Researcher: How does a small binder grip a mostly helical surface where greasy side chains sit among polar groups and lysines? The target is an IclR family transcriptional regulator from Pelistega, possibly just one domain, and the binder has 65 residues.

Target sequence: MKNTIDSLAQALNLLQIIAENPNTGLSELARLSQLNKSRAYRMLCTLEEHNYVVQQTDFSYRLGHELLVLGQLAKSHSHWLTIAEAVIDPLVNEFNENLQIRIRENLEIVQVWRRVSSQPLQVRSEIGNRRLLGAGAAGKILLAFAPTPIQLEFLSTKTPTQVAILKEHITQIKHQGFYVSKGELTEGVCAIALPLYDMKKECIACLSLSAPINRMPEERIQQILQRLQEVSNECFIRLGGLNP

Starting binder: GRRLRLVIVFSFDDSNDKGFDPDGPGVTLRVLSVSTDDNGTTTIHVAATTPDGNLKLLIYQLEDD

The predicted pose of the binder on its target:
């Protein structure tokens, strides 16, 4: 028996669509959410009544102020992210490249933290962006350390050739503790990714640095990797892990 | 005729895949998916649980005799 409420799920989905398509009107939101216009309107009225969305003077919708308040409270409840942020912040100035933290939610990954460099040419990413598990360096890290039922579900749709390749990546990542991607997700982009662990040595997130390949000669990659590994270990210790 | 050929054995732990017998005693099998690609190749994903409780992914492909 299903323990969820379909109308609430639809309203939450509509909220996500507004987050991804700001300044969009009722007719288009109904289309994007696959709701009839009357039902979408009633959900928007409910969301507006609770300050989750705002209807603007041109009748388009955007996210409301209450989501900012709830987001700040949610961040304060996330002690691991507060600790990780404090440990990682010095690296922003050290390398002046973009840093991201992503988490796994079922078969997706979502960016929950970033710091941008001062470089005019950057690898762009946004908080809240979602990708499929396995996508990019961070996706491969989070796949490799995902619970077995999640790995099984993910692999159950892959061809034998894809599974063979993924097996090599997962084995490598579990052995070495990081992954370096050159042009896999976006041509010309290098990404370095590794897990962040809680006190039980379970992967809770992925820390990554991304930059254009032309700024990433092999020597620099090794320097960045060493520092990321030190930061990951410091995060583990500060979360209560037992340092050898 | 056509028959299923086992093409992948994937272990989620450190266990050795060599010589694994999906028809062995105590092994339970559960089909996860059946799909046919644009070339007409049918692939079947199967979860195998060993008597020890360990999980493996098996992938079969349908072949002509």
């Amino acid at each position: 028996m299903k323990n969820t409420i379909d109308s609430l799920a639809q309203a939450l989905n509509l909220l996500q669509i507004i987050a991804e398509n700001p300044n969009t009107g009722l007719s288009e939101l109904a289309r994007l959410s696959q709701l009839n216009k009357s039902r979408a309107y009633r959900m928007l009225c409910t969301l507006e009544e609770h300050n989750y969305v705002v209807q603007q003077t041109d009748f388009s919708y955007r996210l409301g102020h209450e989501l900012l308040v709830l987001g700040q409270l949610a961040k304060s409840h996330s002690h691991w992210l507060t600790i990780a942020e404090a440990v990682i912040d010095p690296l922003v100035n050290e390398f002046n490249e973009n840093l991201q933290i992503r988490i796994r939610e079922n078969l997706e990954i979502v960016q929950v933290w970033r710091r941008v460099s001062s470089q005019p040419l950057q690898v762009r990413s946004e908080i809240g962006n979602r990708r499929l598990l396995g996508a990019g360096a961070a996706g491969k890290i989070l796949l490799a350390f995902a619970p077995t039922p999640i790995q099984l579900e993910f692999l159950s749709t892959k061809t034998p050739t894809q599974v063979a390749i993924l097996k090599e990546h997962i084995t490598q990542i579990k052995h070495q503790g990081f992954y370096v991607s050159k042009g896999e997700l976006t041509e010309g982009v290098c990404a370095i990714a590794l897990p962040l662990y809680d006190m039980k040595k379970e992967c809770i997130a992925c820390l990554s640095l991304s930059a254009p390949i032309n700024r990433m000669p092999e020597e620099r990659i090794q320097q960045i990797l060493q520092r990321l590994q030190e930061v990951s270990n410091e995060c583990f210790i500060r979360l209560g892990g037992l340092n050898p | 005729g056509r028959r299923l050929r086992l093409v992948i054995v994937f272990s989620f732990d450190d266990s050795n895949d060599k010589g694994f017998d999906p028809d062995g005693p105590g092994v339970t099998l559960r089909v996860l998916s059946v799909s046919t690609d644009d070339n007409g190749t049918t692939t079947i994903h199967v979860a195998a649980t060993t008597p020890d409780g360990n999980l493996k992914l098996l992938i079969y492909q349908l072949e002509d005799d």

Modeller: The binder lays four strands and a loop across that surface. All structures and binding changes here are computed predictions, not measurements. Mutations are always in the binder, and residues numbered above 65 are the target's.

Researcher: The first step is p.Asp17Glu/p.His45Lys/p.Leu57Met. Asp17 forms a salt bridge with Lys167, His45 hydrogen-bonds to the backbone of Ser156 and Lys158, and Leu57 rests on Leu152 and Leu155.

Modeller: This ranks worse, and the starting design remains the baseline. No reliable pose emerges. Lysine may be a poor substitute for histidine's backbone bonding, but any of the three could be responsible.

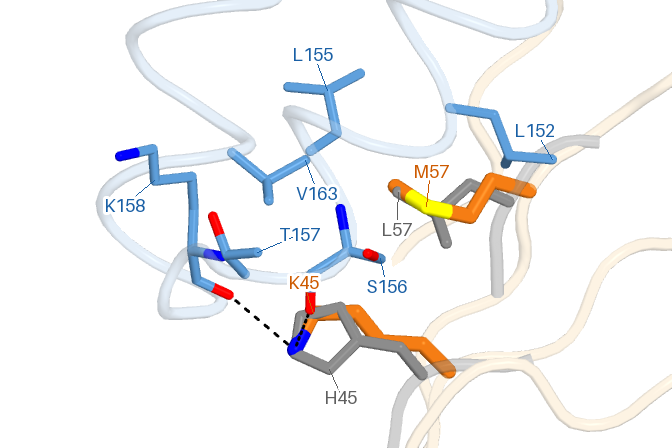
Close-up of p.His45Lys/p.Leu57Met near Leu152, Leu155, Ser156 and Lys158, with old side chains gray, new ones orange and target residues blue. In every panel, a dashed line is a polar contact in that particular model; a bond that most other predictions lack is treated as absent in the text.

Researcher: What about p.Asp14Tyr/p.Lys18Asp/p.Ser33Asn? Loop residues Asp14 and Lys18 have no lasting target contact, while Ser33 hydrogen-bonds to the Ser156 backbone.

Modeller: The set is predicted to stabilize the complex and becomes the baseline. Tyr14 reaches Ile170 and Lys174, Asn33 preserves the backbone bond, and Asp18 makes no steady contact. An aromatic ring covering isoleucine and lysine's carbon chain plausibly helps, though it is not tested alone.

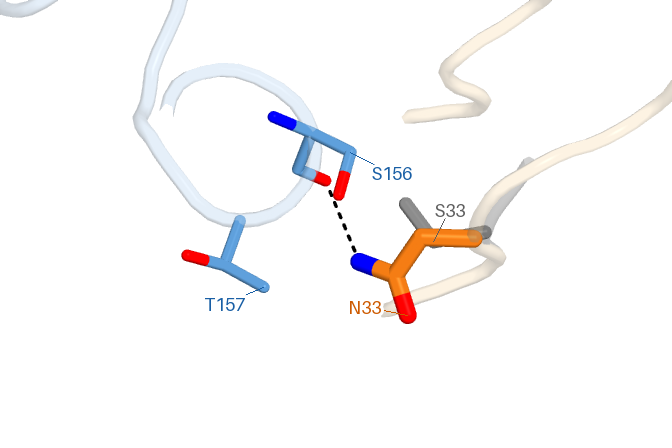
Close-up of p.Ser33Asn beside Ser156 and Thr157.

Researcher: Next is p.Val7Tyr/p.Leu57Gln/p.Gln61Asp. Val7 sits against Pro160, Gln61 grazes it, and Leu57 covers Leu152 and Leu155.

Modeller: It ranks far worse, with no dependable placement. Glutamine would put a polar amide against two leucines, and tyrosine might crowd the proline.

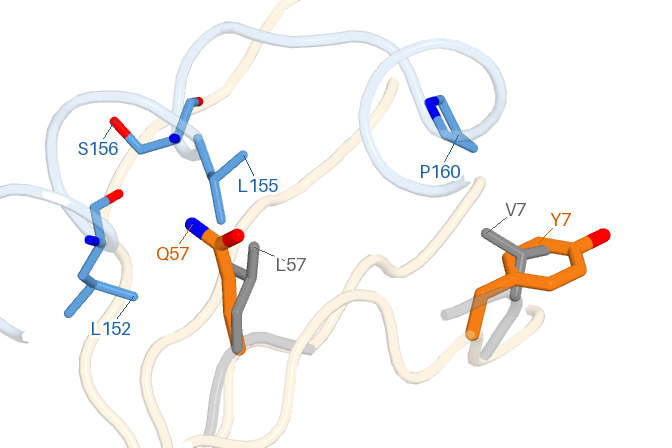
Close-up of p.Val7Tyr/p.Leu57Gln, overlaid on the earlier pose, with Leu152, Leu155 and Pro160.

Researcher: And p.Val7Ala/p.Phe10Leu? Val7 touches Pro160, and Phe10 lies against Leu155 and Lys167.

Modeller: These are expected to hurt. Ala7 slips out of contact, while Leu10 keeps Lys167 but trades Leu155 for Val163. The smaller side chains probably cover the surface less fully.

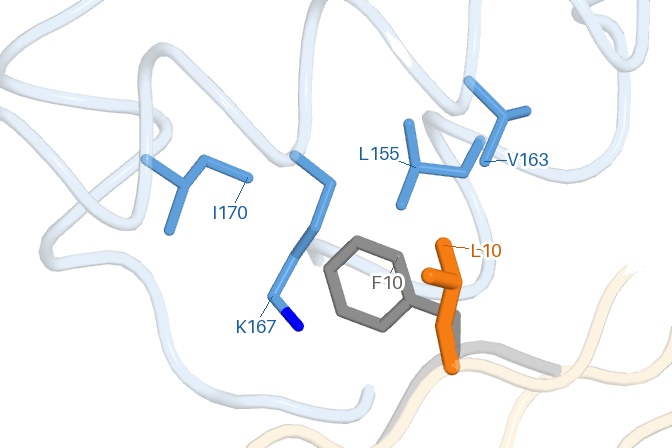
Close-up of p.Phe10Leu among Leu155, Val163, Lys167 and Ile170.

Researcher: Consider p.Ile8Val/p.Phe12Gly/p.Ala47Trp. Ile8 meets Pro160, Phe12 spans Thr148, Gln151, Leu152 and Leu155, and Ala47 just brushes Leu152.

Modeller: The prediction is a strongly destabilized complex, without a trustworthy pose. Glycine removes a broad contact and loosens the loop, while tryptophan may not fit where alanine does.

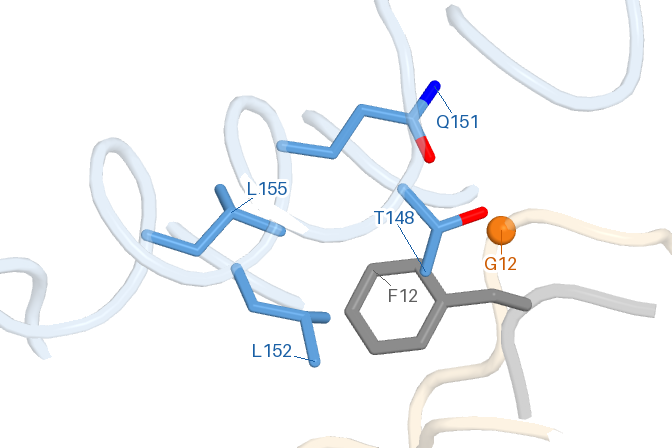
Close-up of p.Phe12Gly facing Thr148, Gln151, Leu152 and Leu155.

Researcher: How does p.Ile8Val/p.Phe10Glu fare? Ile8 contacts Pro160, and Phe10 contacts Leu155 and Lys167.

Modeller: It ranks worse. Val8 still meets Pro160, and Glu10 forms a salt bridge with Lys167. That lysine also gains a backbone hydrogen bond from Ser11 and contact with Phe12, and Asn33 settles against Ser156. These gains apparently fail to repay the lost ring, so more contacts need not mean a better design.

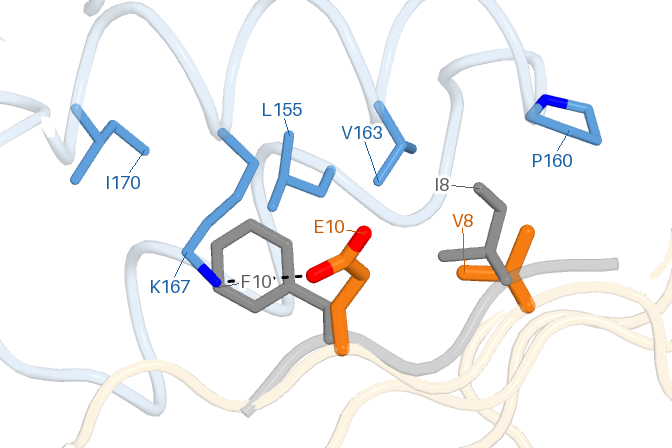
Close-up of p.Ile8Val/p.Phe10Glu with Leu155, Pro160 and Lys167.

Researcher: Now p.Phe12Met/p.Thr42Ile/p.Ile59Val. Phe12 covers Thr148, Gln151, Leu152 and Leu155, Thr42 has no steady contact, and Ile59 lies on Pro160 and Val163.

Modeller: This combination is expected to help, and all three join the baseline. Met12 retains its partners except Leu155, Val59 keeps both of its own, and Ile42 stays off the target. Asn33 also leans on Ser156. Flexible methionine may fit more comfortably, and isoleucine favors strands, but the contacts single out no cause.

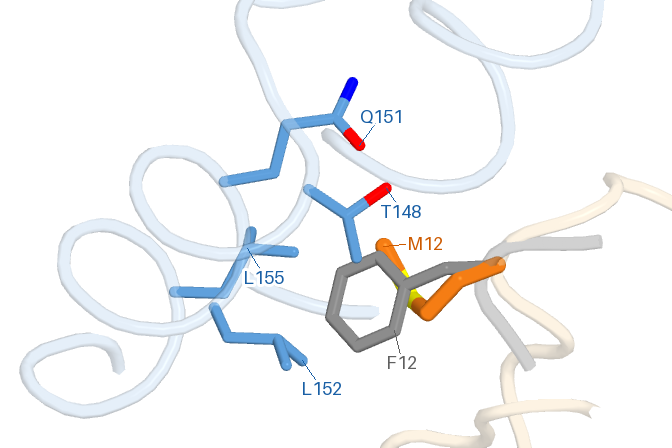
Close-up of p.Phe12Met with Thr148, Gln151, Leu152 and Leu155.

Researcher: What of p.Ile8Thr/p.Phe10Tyr/p.Gln61Glu? Ile8 now touches Ala164, Phe10 touches Leu155, Lys167 and Ile170, and Gln61 touches Pro160.

Modeller: The variant ranks much worse and cannot be placed confidently. Each mutation adds a hydroxyl or a charge beside nonpolar target atoms, which may be costly to shield from water.

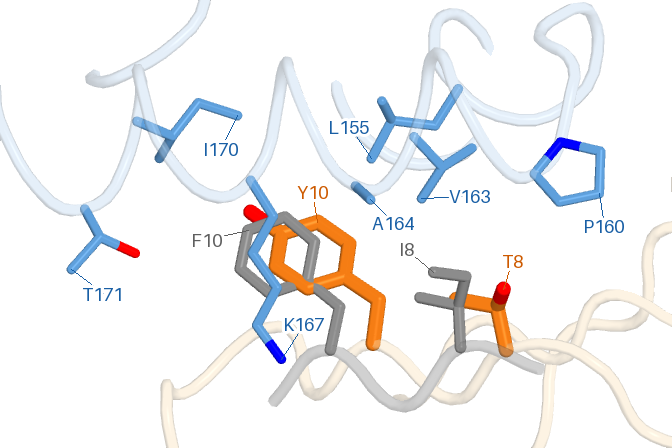
Close-up of p.Ile8Thr/p.Phe10Tyr near Leu155, Ala164, Lys167 and Ile170.

Researcher: Then comes p.Leu32Asn/p.Leu55Ile/p.Leu57Glu. Leu32 contacts Leu152 and Ser156, Leu55 skims Thr148, and Leu57 contacts Leu152 and Leu155.

Modeller: They are predicted to destabilize the complex severely, leaving its arrangement uncertain. An amide and a carboxylate would be poor partners for Leu152, which likely prefers hydrocarbon neighbors.

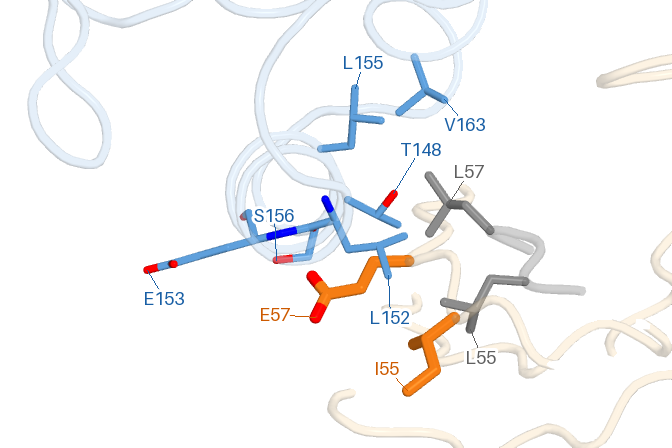
Close-up of p.Leu55Ile/p.Leu57Glu, overlaid on the earlier pose, with Thr148, Leu152 and Leu155.

Researcher: And p.Val7Ala/p.Asp17Asn/p.Leu32Met? Val7 rests on Pro160, Asp17 pairs with Lys167, and Leu32 meets Leu152 and Ser156.

Modeller: Expect these to hurt considerably. Ala7 and Met32 keep those contacts, and Leu55 gains Leu152, but neutral Asn17 loses Lys167. Thr43 also leaves Pro160, and Val59 leaves Val163. The missing salt bridge and looser packing may both contribute.

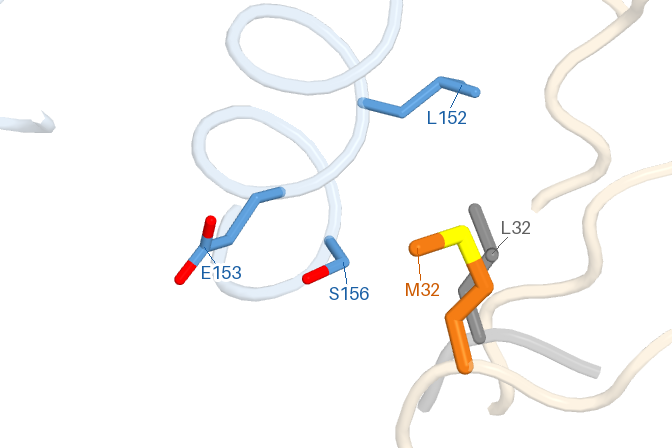
Close-up of p.Leu32Met beside Leu152, Glu153 and Ser156.

Researcher: What happens with p.Met12Phe/p.Leu57Tyr? Met12 lies along Thr148, Gln151 and Leu152, and Leu57 along Leu152 and Leu155.

Modeller: The pair ranks far worse and yields no convincing pose. Earlier baselines accommodate Phe12, so suspicion falls on Tyr57, or on two rings competing for space around Leu152.

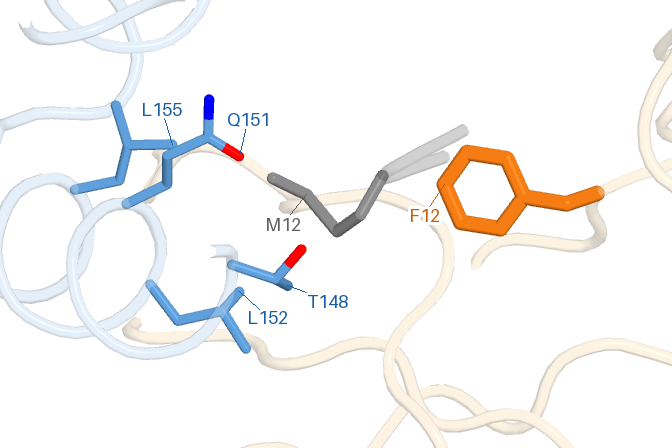
Close-up of p.Met12Phe, overlaid on the earlier pose, with Thr148, Gln151, Leu152 and Leu155.

Researcher: Take p.Val7Thr/p.Leu32Gly/p.Leu57Trp. Val7 contacts Pro160, and the two leucines share Leu152, with Leu32 also on Ser156 and Leu57 on Leu155.

Modeller: Marked destabilization is predicted, and the binder's position is unresolved. Glycine strips away packing and may weaken its strand. Tryptophan, like the other replacements for Leu57, may simply match this spot less well.

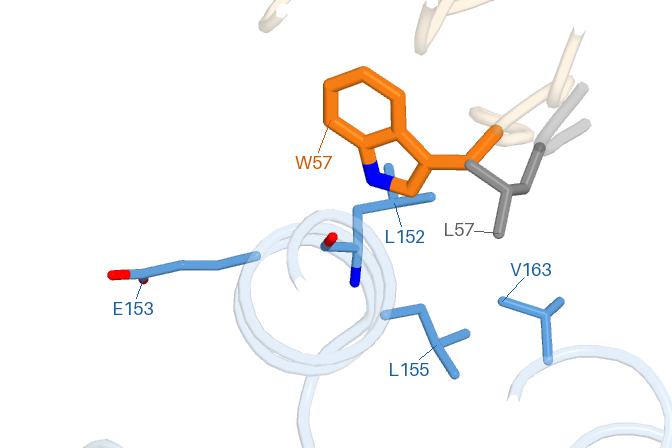
Close-up of p.Leu57Trp, overlaid on the earlier pose, near Leu152, Leu155 and Val163.

Researcher: How about p.Met12Trp/p.Val27Ile/p.Val31Ile? Met12 touches Thr148, Gln151 and Leu152, while neither valine steadily touches the target.

Modeller: This is expected to hurt badly, and no reliable complex appears. Tryptophan may be too large for a site that accepts methionine or phenylalanine, although the isoleucines could disturb the binder's fold.

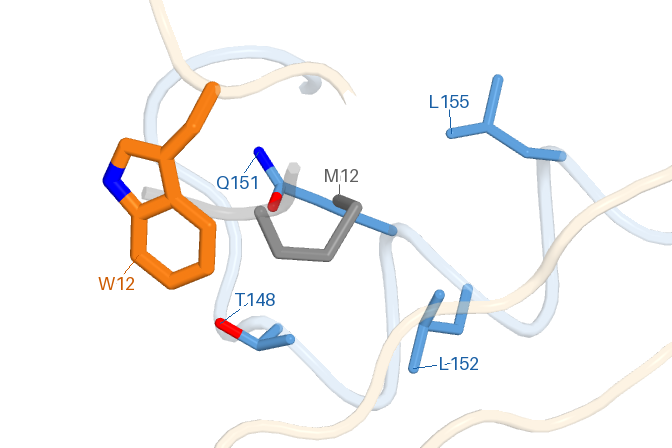
Close-up of p.Met12Trp, overlaid on the earlier pose, with Thr148, Gln151, Leu152 and Leu155.

Researcher: Next, p.Leu32Ala/p.Thr43Phe/p.Gln61Leu. Leu32 sits against Leu152 and Ser156, and both Thr43 and Gln61 against Pro160.

Modeller: It ranks far below the baseline, again without a secure pose. Alanine probably leaves Leu152 less covered, and phenylalanine may crowd Pro160.

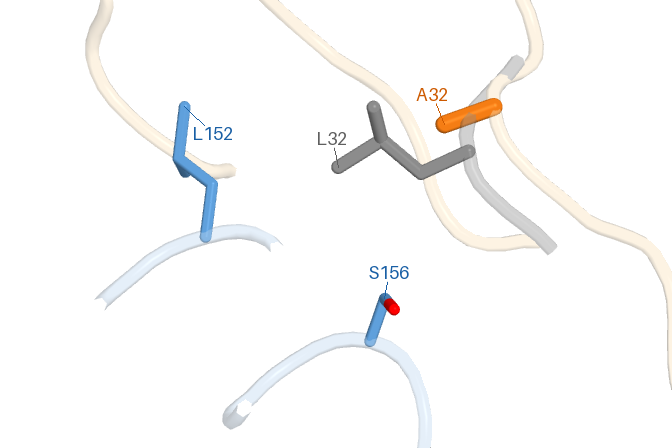
Close-up of p.Leu32Ala, overlaid on the earlier pose, beside Leu152 and Ser156.

Researcher: And p.Asn39Lys/p.Lys56Phe? Asn39 is in a loop and Lys56 in the fourth strand, neither in steady contact with the target.

Modeller: These are predicted to stabilize the complex, so both enter the baseline. Neither new residue engages the target, and the contacts do not explain the gain. An effect on the binder's own fold is possible.

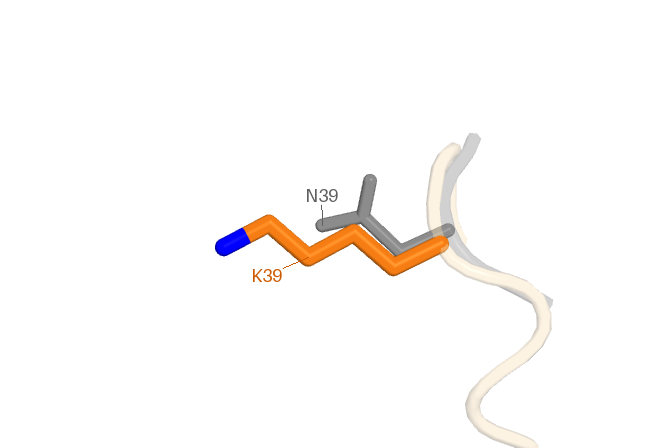
Close-up of p.Asn39Lys, with no target residue near enough to be drawn.

Researcher: Which design is best overall?

Modeller: That latest baseline, carrying p.Phe12Met/p.Asp14Tyr/p.Lys18Asp/p.Ser33Asn/p.Asn39Lys/p.Thr42Ile/p.Lys56Phe/p.Ile59Val. It ranks far better than the start, with a confidently predicted interface in which Tyr14 also hydrogen-bonds to Gln151.

Final binder: GRRLRLVIVFSMDYSNDDGFDPDGPGVTLRVLNVSTDDKGTITIHVAATTPDGNLFLLVYQLEDD

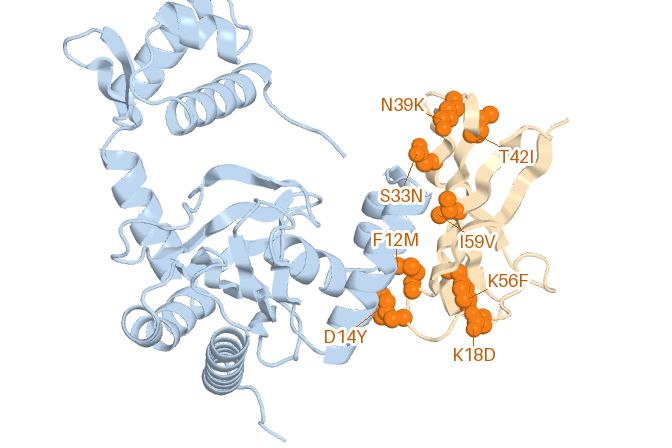
The whole final complex, with the target pale blue, the binder pale orange and side chains differing from the start as orange spheres.

Researcher: So what does this target want from a binder?

Modeller: The predictions favor medium-sized nonpolar side chains over Leu152: Met12, Leu32 and Leu57, the last also reaching Leu155. They favor rings at Phe10 and Tyr14 against Ile170 and the lysines, and modest side chains around Pro160, including Val7, Ile8, Thr43 and Val59. The polar anchors are Asp17 and the Val9 backbone at Lys167, with Asn33 and His45 bonding to the target backbone around Ser156.

They disfavor polar groups, glycine or oversized rings on the leucine patch, trading Phe10 for a salt bridge, and neutralizing Asp17. Since mutations always come in groups here, each single-position preference remains an inference.